Student: The target is an amino acid transporter from Pseudomonadota, possibly just one domain of it. The site is a patch of helices, strands and loops, and the binder is a nanobody.

Target sequence: MYWNIGQRSRSACFSACHFNRMSTQMAIPDLDAWKAWHPVELARRLNAVHLPWCVVGGWALDLWHGAQTREHGDLEFTILREDFGTFRQAFDDLAFYTAHAGVVEKLPENQNAPSGIMQFWGFDRADGSWRIDMMIEPGTVESWAYKRKPSFKRPRAEMVTKTNDGIPYLNPSAVLLFKARDRRPKDQQDFDKALPKLPAAERAWLKGCPDVLGIGGHWTTVTIPRHLQTWPIPLNTTDEATHATSNRQPVHCRRPAWRR

Starting nanobody: EVQLVESGGGVVQPGRSLRLSCAASGFTISYYSMHWVRQAPGKGLEWIGNINYAGNPNYNPSLKSLVTISRDDSTNTLYLQMNSLRAEDTAIYYCARGHFVKNLFDYWGKGTLVTVSS

Predicted starting complex, target first:
Amino acid sequence: MYWNIGQRSRSACFSACHFNRMSTQMAIPDLDAWKAWHPVELARRLNAVHLPWCVVGGWALDLWHGAQTREHGDLEFTILREDFGTFRQAFDDLAFYTAHAGVVEKLPENQNAPSGIMQFWGFDRADGSWRIDMMIEPGTVESWAYKRKPSFKRPRAEMVTKTNDGIPYLNPSAVLLFKARDRRPKDQQDFDKALPKLPAAERAWLKGCPDVLGIGGHWTTVTIPRHLQTWPIPLNTTDEATHATSNRQPVHCRRPAWRR
Amino acid sequence: EVQLVESGGGVVQPGRSLRLSCAASGFTISYYSMHWVRQAPGKGLEWIGNINYAGNPNYNPSLKSLVTISRDDSTNTLYLQMNSLRAEDTAIYYCARGHFVKNLFDYWGKGTLVTVSS
């Protein structure tokens, strides 16, 4: 998730103008300078890394949908805390910054992930842009844990799956759970596309989750926008999967020439 | 809008080689698994092979010695090189974009006809 960029913390340290070390104390890069990688670019860089990770956020939904369905302003993925050093080394062309409580600060080259910090932005100095949002998931290799209520857990093997080409991504129901509280217009678009396509068991699981389960059982009355209250689609995901496989206008609207 | 446009088809004599092109627009070709599929007259679709995001091709075992799939990321173009063509290679040749998680193609080109005439 793209955390609120309206909270910029700038610390400008001006050395005396009589020396040429002034550029080594550079201000934090423009927080809006995102030119995020595509998940394929991430997977290429992580090809030799055989540790758990997965794409999350809006990109995880599009991987599950089978193609990019909208523009994405960032690329979010998770790792386990103990693996931070290995993943940082896989991105030796990026400078890392901590992202915590609306504040972005440079993480020194030799420093591991600070205690309590769960989110790190990777900056491409050669291009001048942010490429990735690397986050630490709170569970283990065996257990996925919901960060807002860590006692709410599920086997990690059920929460991460892969594309045909081996790109790991988070279960769509968990992506929607994270979006349920902090709704932006694109989050609503994500809900509208994904909810009807969820298997019935995953919809039931999502409905029972902490931030979704409302007082009196009305899961749409908590932090969920009102249009989710129109979740009237029958619990039959076959029609949505059929439309997803044939919903693109077939380029074969015209019969092949040899069949004339 | 996503488009796939094949070209390079035509009439060719047996034993010759032919290279087909597929110009892609509306997406970055290297982000998807890209496929070649053919359909001979009166027959079903036959998968020829693909090239994945990492540039690694995979081929139908029955065609492996006869074909090469490649792509040029700078021109957003997929290629199929076919060698030692036979009459049985007469077909409409399609390029197709692979779905990330299902064994399905979500976009197809219109196809290009290859006729191998003895």
């Amino acid at each position: 998730m793209y955390w609120n960029i309206g909270q910029r913390s700038r610390s400008a340290c001006f050395s005396a103008c009589h020396f040429n070390r002034m550029s080594t104390q550079m201000a934090i890069p423009d927080l809006d300078a995102w030119k995020a990688w595509h998940p394929v670019e991430l997977a290429r860089r992580l090809n030799a890394v055989h540790l758990p990770w997965c794409v999350v956020g809006g990109w995880a939904l599009d991987l599950w949908h089978g193609a990019q369905t909208r523009e994405h302003g960032d690329l979010e993925f998770t790792i386990l805390r103990e693996d931070f050093g290995t993943f940082r080394q896989a991105f030796d062309d990026l400078a890392f910054y901590t992202a915590h409580a609306g504040v972005v600060e440079k993480l020194p080259e030799n420093q591991n992930a600070p205690s309590g910090i769960m989110q790190f932005w990777g900056f491409d100095r050669a291009d001048g842009s942010w490429r990735i949002d690397m986050m630490i998931e709170p569970g283990t290799v065996e257990s996925w844990a919901y960060k807002r209520k860590p006692s709410f857990k599920r086997p990690r093997a059920e929460m991460v799956t892969k594309t045909n080409d081996g790109i790991p991504y988070l279960n769509p129901s968990a992506v929607l759970l994270f979006k349920a509280r902090d709704r932006r217009p694109k989050d609503q678009q994500d809900f509208d596309k994904a909810l009807p396509k969820l298997p019935a068991a995953e919809r039931a699981w999502l409905k029972g989750c902490p931030d979704v389960l409302g007082i009196g059982g009305h899961w749409t009355t908590v932090t969920i926008p009102r249009h989710l209250q129109t979740w009237p689609i029958p619990l039959n995901t076959t029609d949505e999967a059929t439309h997803a496989t044939s919903n693109r206008q077939p380029v074969h609207c015209r019969r092949p020439a040899w069949r004339r | 809008e996503v488009q796939l446009v094949e070209s390079g088809g035509g009439v060719v004599q047996p034993g010759r080689s032919l290279r087909l092109s597929c110009a892609a627009s509306g997406f970055t070709i290297s982000y998807y698994s890209m496929h070649w599929v053919r359909q001979a007259p009166g027959k079903g679709l036959e998968w020829i092979g693909n090239i994945n995001y990492a540039g690694n091709p995979n081929y139908n075992p029955s065609l492996k010695s006869l074909v090469t799939i490649s792509r040029d990321d700078s021109t957003n173009t997929l290629y199929l090189q076919m060698n030692s063509l036979r009459a049985e290679d007469t077909a409409i040749y399609y390029c197709a974009r692979g779905h990330f998680v299902k064994n399905l193609f979500d976009y197809w080109g219109k196809g290009t006809l290859v006729t191998v005439s003895s």

How do the two meet?

Tutor: All structures and outcomes here come from computation, not measurement. Numbering runs sequentially along each chain, without an antibody scheme. The binder's CDR1 and CDR2 lie against target H38, V40, E41 and R44, while CDR3 reaches target L63 to A67, T163, N164 and Y169. Each mutant is compared with the parent sequence, meaning the best design so far.

Student: What's the likely effect of V101T?

Tutor: Likely no real change, so the parent sequence stays. In CDR3, V101 rests against target T163 and Y169. Threonine keeps both contacts in a shifted pose and adds a hydrogen bond to the backbone of target W64. Its similar branched shape may matter more than that bond.

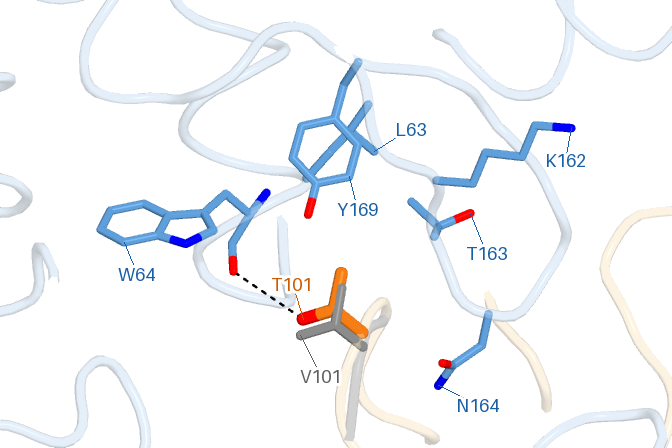
V101T near target W64, T163 and Y169, with the old binder laid onto the new pose, the old side chain gray, the new one orange and target residues blue. Here and below, any dashes link polar atoms that lie close in one sampled model; a bond that most other predictions lack is treated as absent in the text.

Student: How does binding shift, if at all, with Y32D?

Tutor: It is predicted to shift sharply downward. In CDR1, Y32 leans on target A67 and hydrogen-bonds to the backbone of Q68. The mutant has no reliable pose, so I can only infer that a short, charged side chain is a poor substitute for the ring.

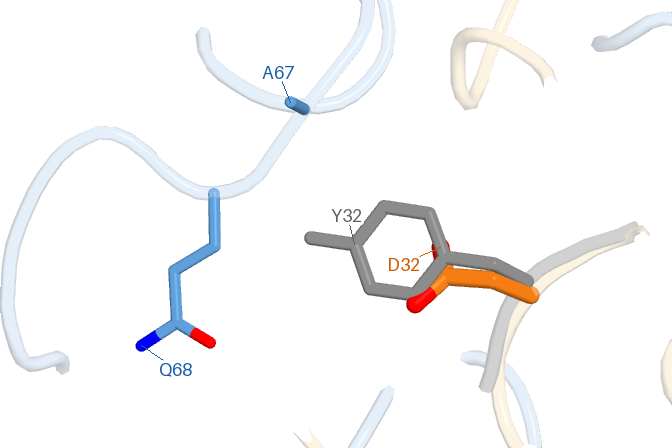
Y32D laid onto the earlier pose, beside target A67 and Q68.

Student: Is S33G/N52G/F100Q tolerated without loss of affinity?

Tutor: No, a large loss is predicted, with no dependable placement on the target. Binder S33 in CDR1 and N52 in CDR2 only graze target D165, whereas F100 in CDR3 sits against target L63, G66, A67 and T163. Glutamine removes that aromatic surface and the glycines may loosen their loops, but these effects can't be separated.

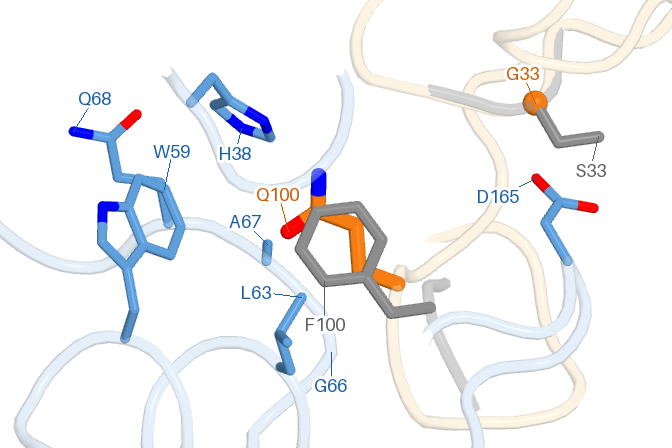
F100Q and S33G laid onto the earlier pose, with target L63, G66, A67 and D165.

Student: Would F100Y likely compromise the binder's hold?

Tutor: Unlikely; the hold is predicted to tighten, and F100Y joins the parent sequence. Like phenylalanine, tyrosine touches target L63, G66, A67 and T163 and makes backbone-to-backbone hydrogen bonds with G66 and N164. The pose shifts, but the added hydroxyl has no evident partner, so the contacts don't explain the gain.

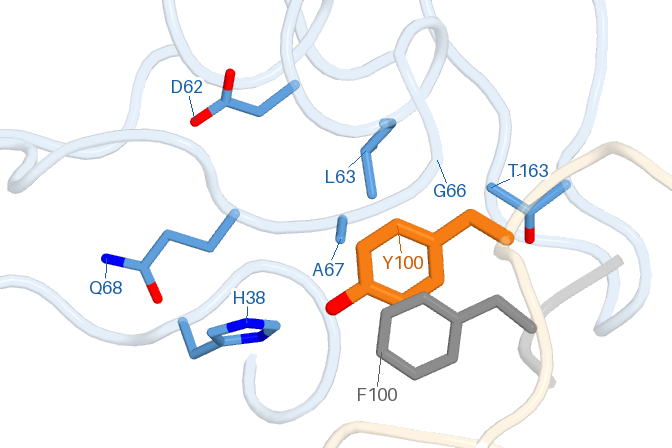
F100Y among target L63, G66, A67 and T163.

Student: Is it correct to say that V101T/K102P/L104S outperforms the parent sequence?

Tutor: No, it is predicted to underperform badly, and its pose is uncertain. In the parent's CDR3, V101 touches target T163 and Y169, the K102 backbone hydrogen-bonds to target N164, and L104 has no consistent partner. V101T alone is neutral in the starting design, which casts suspicion on the other two. Proline restricts the backbone and lacks an amide hydrogen, making it a plausible but unproven cause.

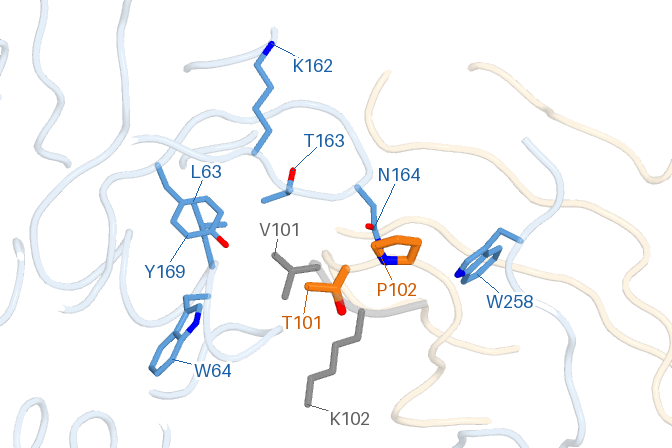
V101T and K102P laid onto the earlier pose, near target T163, N164 and Y169.

Student: If the parent sequence acquires H99G, which direction would binding move?

Tutor: Steeply downward, the predictions say. H99 in CDR3 lies against target G66, hydrogen-bonds to the backbone of target H65, and uses its own backbone to bond to target N164. No trustworthy pose emerges with glycine, which removes the side chain and probably makes the loop too flexible.

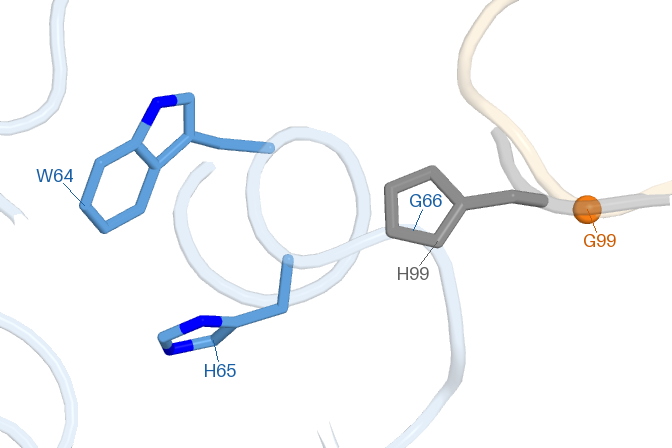
H99G beside target W64, H65 and G66.

Student: What is D106H likely to do?

Tutor: A large loss in binding is expected. D106 in CDR3 only brushes target G66 and A67, yet the histidine mutant can't be placed with confidence. Such light contact doesn't explain the drop, though aspartate might support the loop's shape.

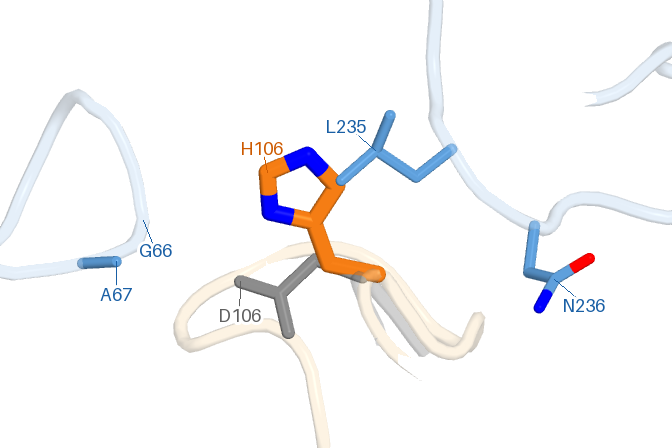
D106H laid onto the earlier pose, with target G66, A67, L235 and N236.

Student: Does binding shift with Y31D?

Tutor: It shifts far downward in the predictions, leaving no convincing pose. In CDR1, Y31 spreads across target H38, V40 and E41 and hydrogen-bonds to E41. Aspartate offers much less surface and would bring a negative charge near that glutamate, both plausible costs.

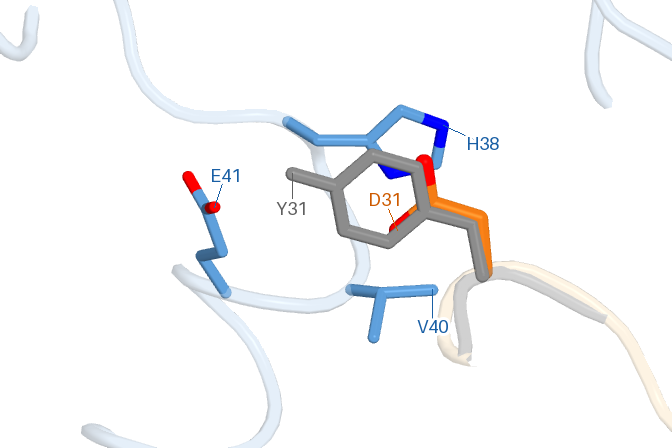
Y31D laid onto the earlier pose, against target H38, V40 and E41.

Student: Is A54L tolerated without losing affinity?

Tutor: Yes, and predicted affinity even improves, so the mutation is carried forward. A54 in CDR2 makes no lasting contact, while leucine reaches target R44 and N47. The pose adjusts, and binder framework residue W108 also meets target P256. The longer nonpolar side chain probably helps by covering the hydrocarbon part of the arginine.

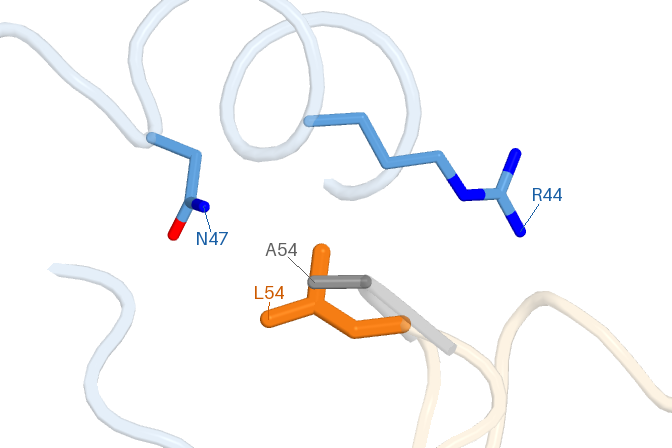
A54L beside target R44 and N47.

Student: Would D106K compromise the hold on the target?

Tutor: Yes, the modelled hold weakens, so D106 stays. Its faint contact with target G66 and A67 disappears, and lysine finds no stable partner in the shifted pose. Both histidine and lysine remove a negative charge here, suggesting that the charge or a structural role matters, though the contacts don't settle it.

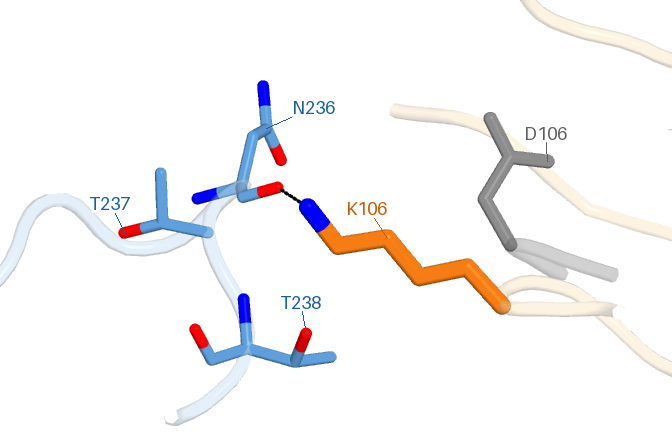
D106K near target N236, T237 and T238, with the old binder laid onto the new pose.

Student: Does S30G/Y32F/L104T outperform the parent sequence?

Tutor: Yes, it is predicted to bind better, and all three mutations are kept. In CDR1, G30 retains the backbone hydrogen bond to target R44 but loses serine's side-chain bond to it. F32 gives up tyrosine's contacts with target A67 and Q68 and just skims G66. In CDR3, T104 loses leucine's slight touch on target I233.

As the pose shifts, binder Y100 also loses its backbone bond to target G66, and binder W108 leaves target P256. These losses don't account for the gain, and no single mutation can take credit. Set beside Y32D, the result does suggest that position 32 can spare its hydroxyl if the ring remains.

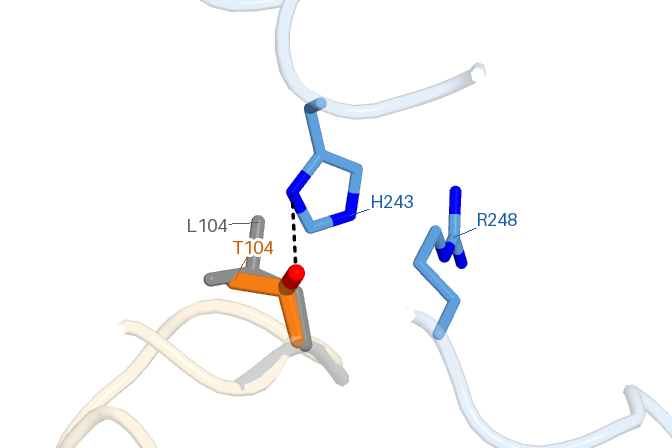
L104T near target H243 and R248, with the old binder laid onto the new pose.

Student: Suppose the parent sequence acquires Y53A. Which way does binding move?

Tutor: Downward, by the predictions. Y53 in CDR2 spans target V40, A43, R44, D165 and I167, bridging two parts of the site. Alanine keeps the backbone bond to R44 and adds one to D165, but nestles only against V40 and D165. Binder L54 meanwhile trades target N47 for A43. The new bond apparently can't make up for the ring's broad coverage.

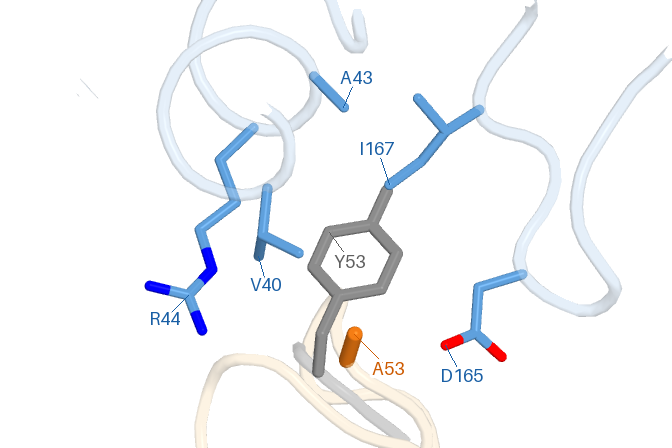
Y53A among target V40, A43, R44, D165 and I167.

Student: What effect should I expect from Y100T?

Tutor: A large predicted loss in binding. Binder Y100 covers target L63, G66 and T163. Threonine keeps the G66 contact and the backbone bond to target N164, and it hydrogen-bonds to the backbone of L63. However, packing against L63 and T163 is gone, and binder H99 slips off G66. With phenylalanine and tyrosine both workable here, the position seems to need an aromatic ring.

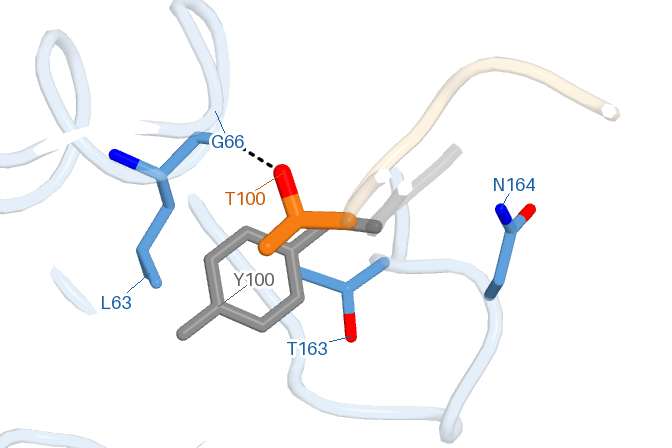
Y100T with target L63, G66, T163 and N164, the old binder laid onto the new pose.

Student: How does V101L shift binding, if at all?

Tutor: Computed binding drops steeply. In this parent, V101 fits against target W64, T163 and Y169. Leucine keeps those contacts, reaches target G66 and gains a backbone bond to target N164. But the pose moves: binder Y53 loses target I167, binder H99 loses its bond to target H65, and binder Y100 loses target T163. Since valine-sized threonine is tolerated, leucine's extra bulk probably displaces its neighbours.

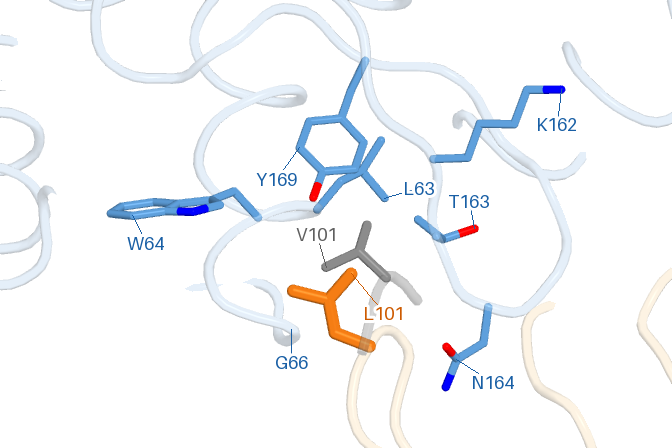
V101L among target W64, G66, T163, N164 and Y169.

Student: Can the binder take Y53F/K102P/T104S without loss of affinity?

Tutor: No, predicted affinity falls a long way, and no clear pose remains. Phenylalanine keeps the ring at binder position 53, and T104 has no regular target contact to lose. Proline alters the binder backbone where K102 bonds to target N164. Both mutants containing K102P fare very poorly, but both also put serine at 104, so neither isolates the cause.

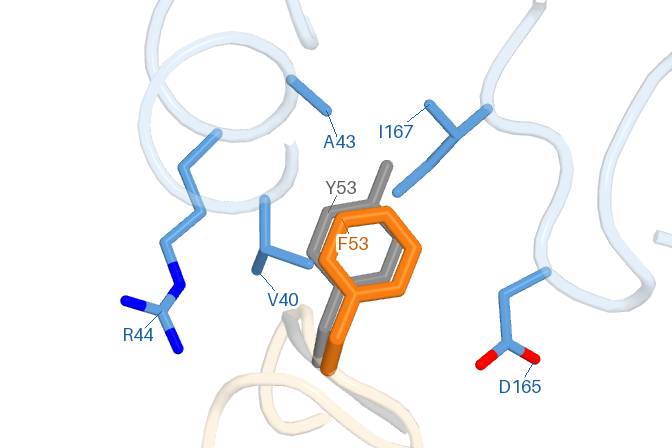
Y53F laid onto the earlier pose, with target V40, A43, R44, D165 and I167.

Student: Which design ranks highest overall?

Tutor: The one carrying S30G/Y32F/A54L/F100Y/L104T. It is predicted to bind far better than the start, and its interface is modelled with confidence.

Its sequence: EVQLVESGGGVVQPGRSLRLSCAASGFTIGYFSMHWVRQAPGKGLEWIGNINYLGNPNYNPSLKSLVTISRDDSTNTLYLQMNSLRAEDTAIYYCARGHYVKNTFDYWGKGTLVTVSS

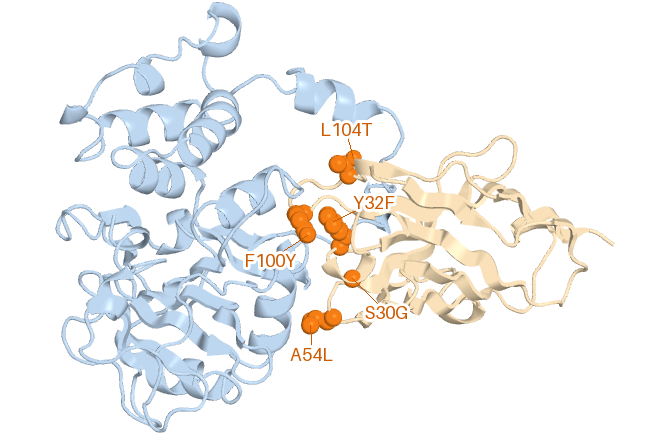
The whole final complex, with the target pale blue, the binder pale orange and side chains that differ from the start as orange spheres.

Student: So what does this target want from a binder?

Tutor: The predictions favor three aromatic anchors on the binder: Y31 against target H38, V40 and E41; Y53 between the target's R44 helix and D165 and I167; and Y100 over target L63, G66 and T163. They also favor leucine at binder position 54 to reach target R44 and N47, histidine at 99 to bond to the target's H65 backbone, and a compact branched residue at 101. Backbone hydrogen bonds complete the interface, from binder 30 and 53 to target R44, and from binder 99, 100 and 102 to target N164.

On the binder, the predictions argue against aspartate at 31 or 32, small side chains at 53, 99 or 100, leucine at 101, histidine or lysine in place of D106 and, less certainly, proline at 102. An added hydrogen bond appears to be a poor trade when it costs the aromatic anchors their packing.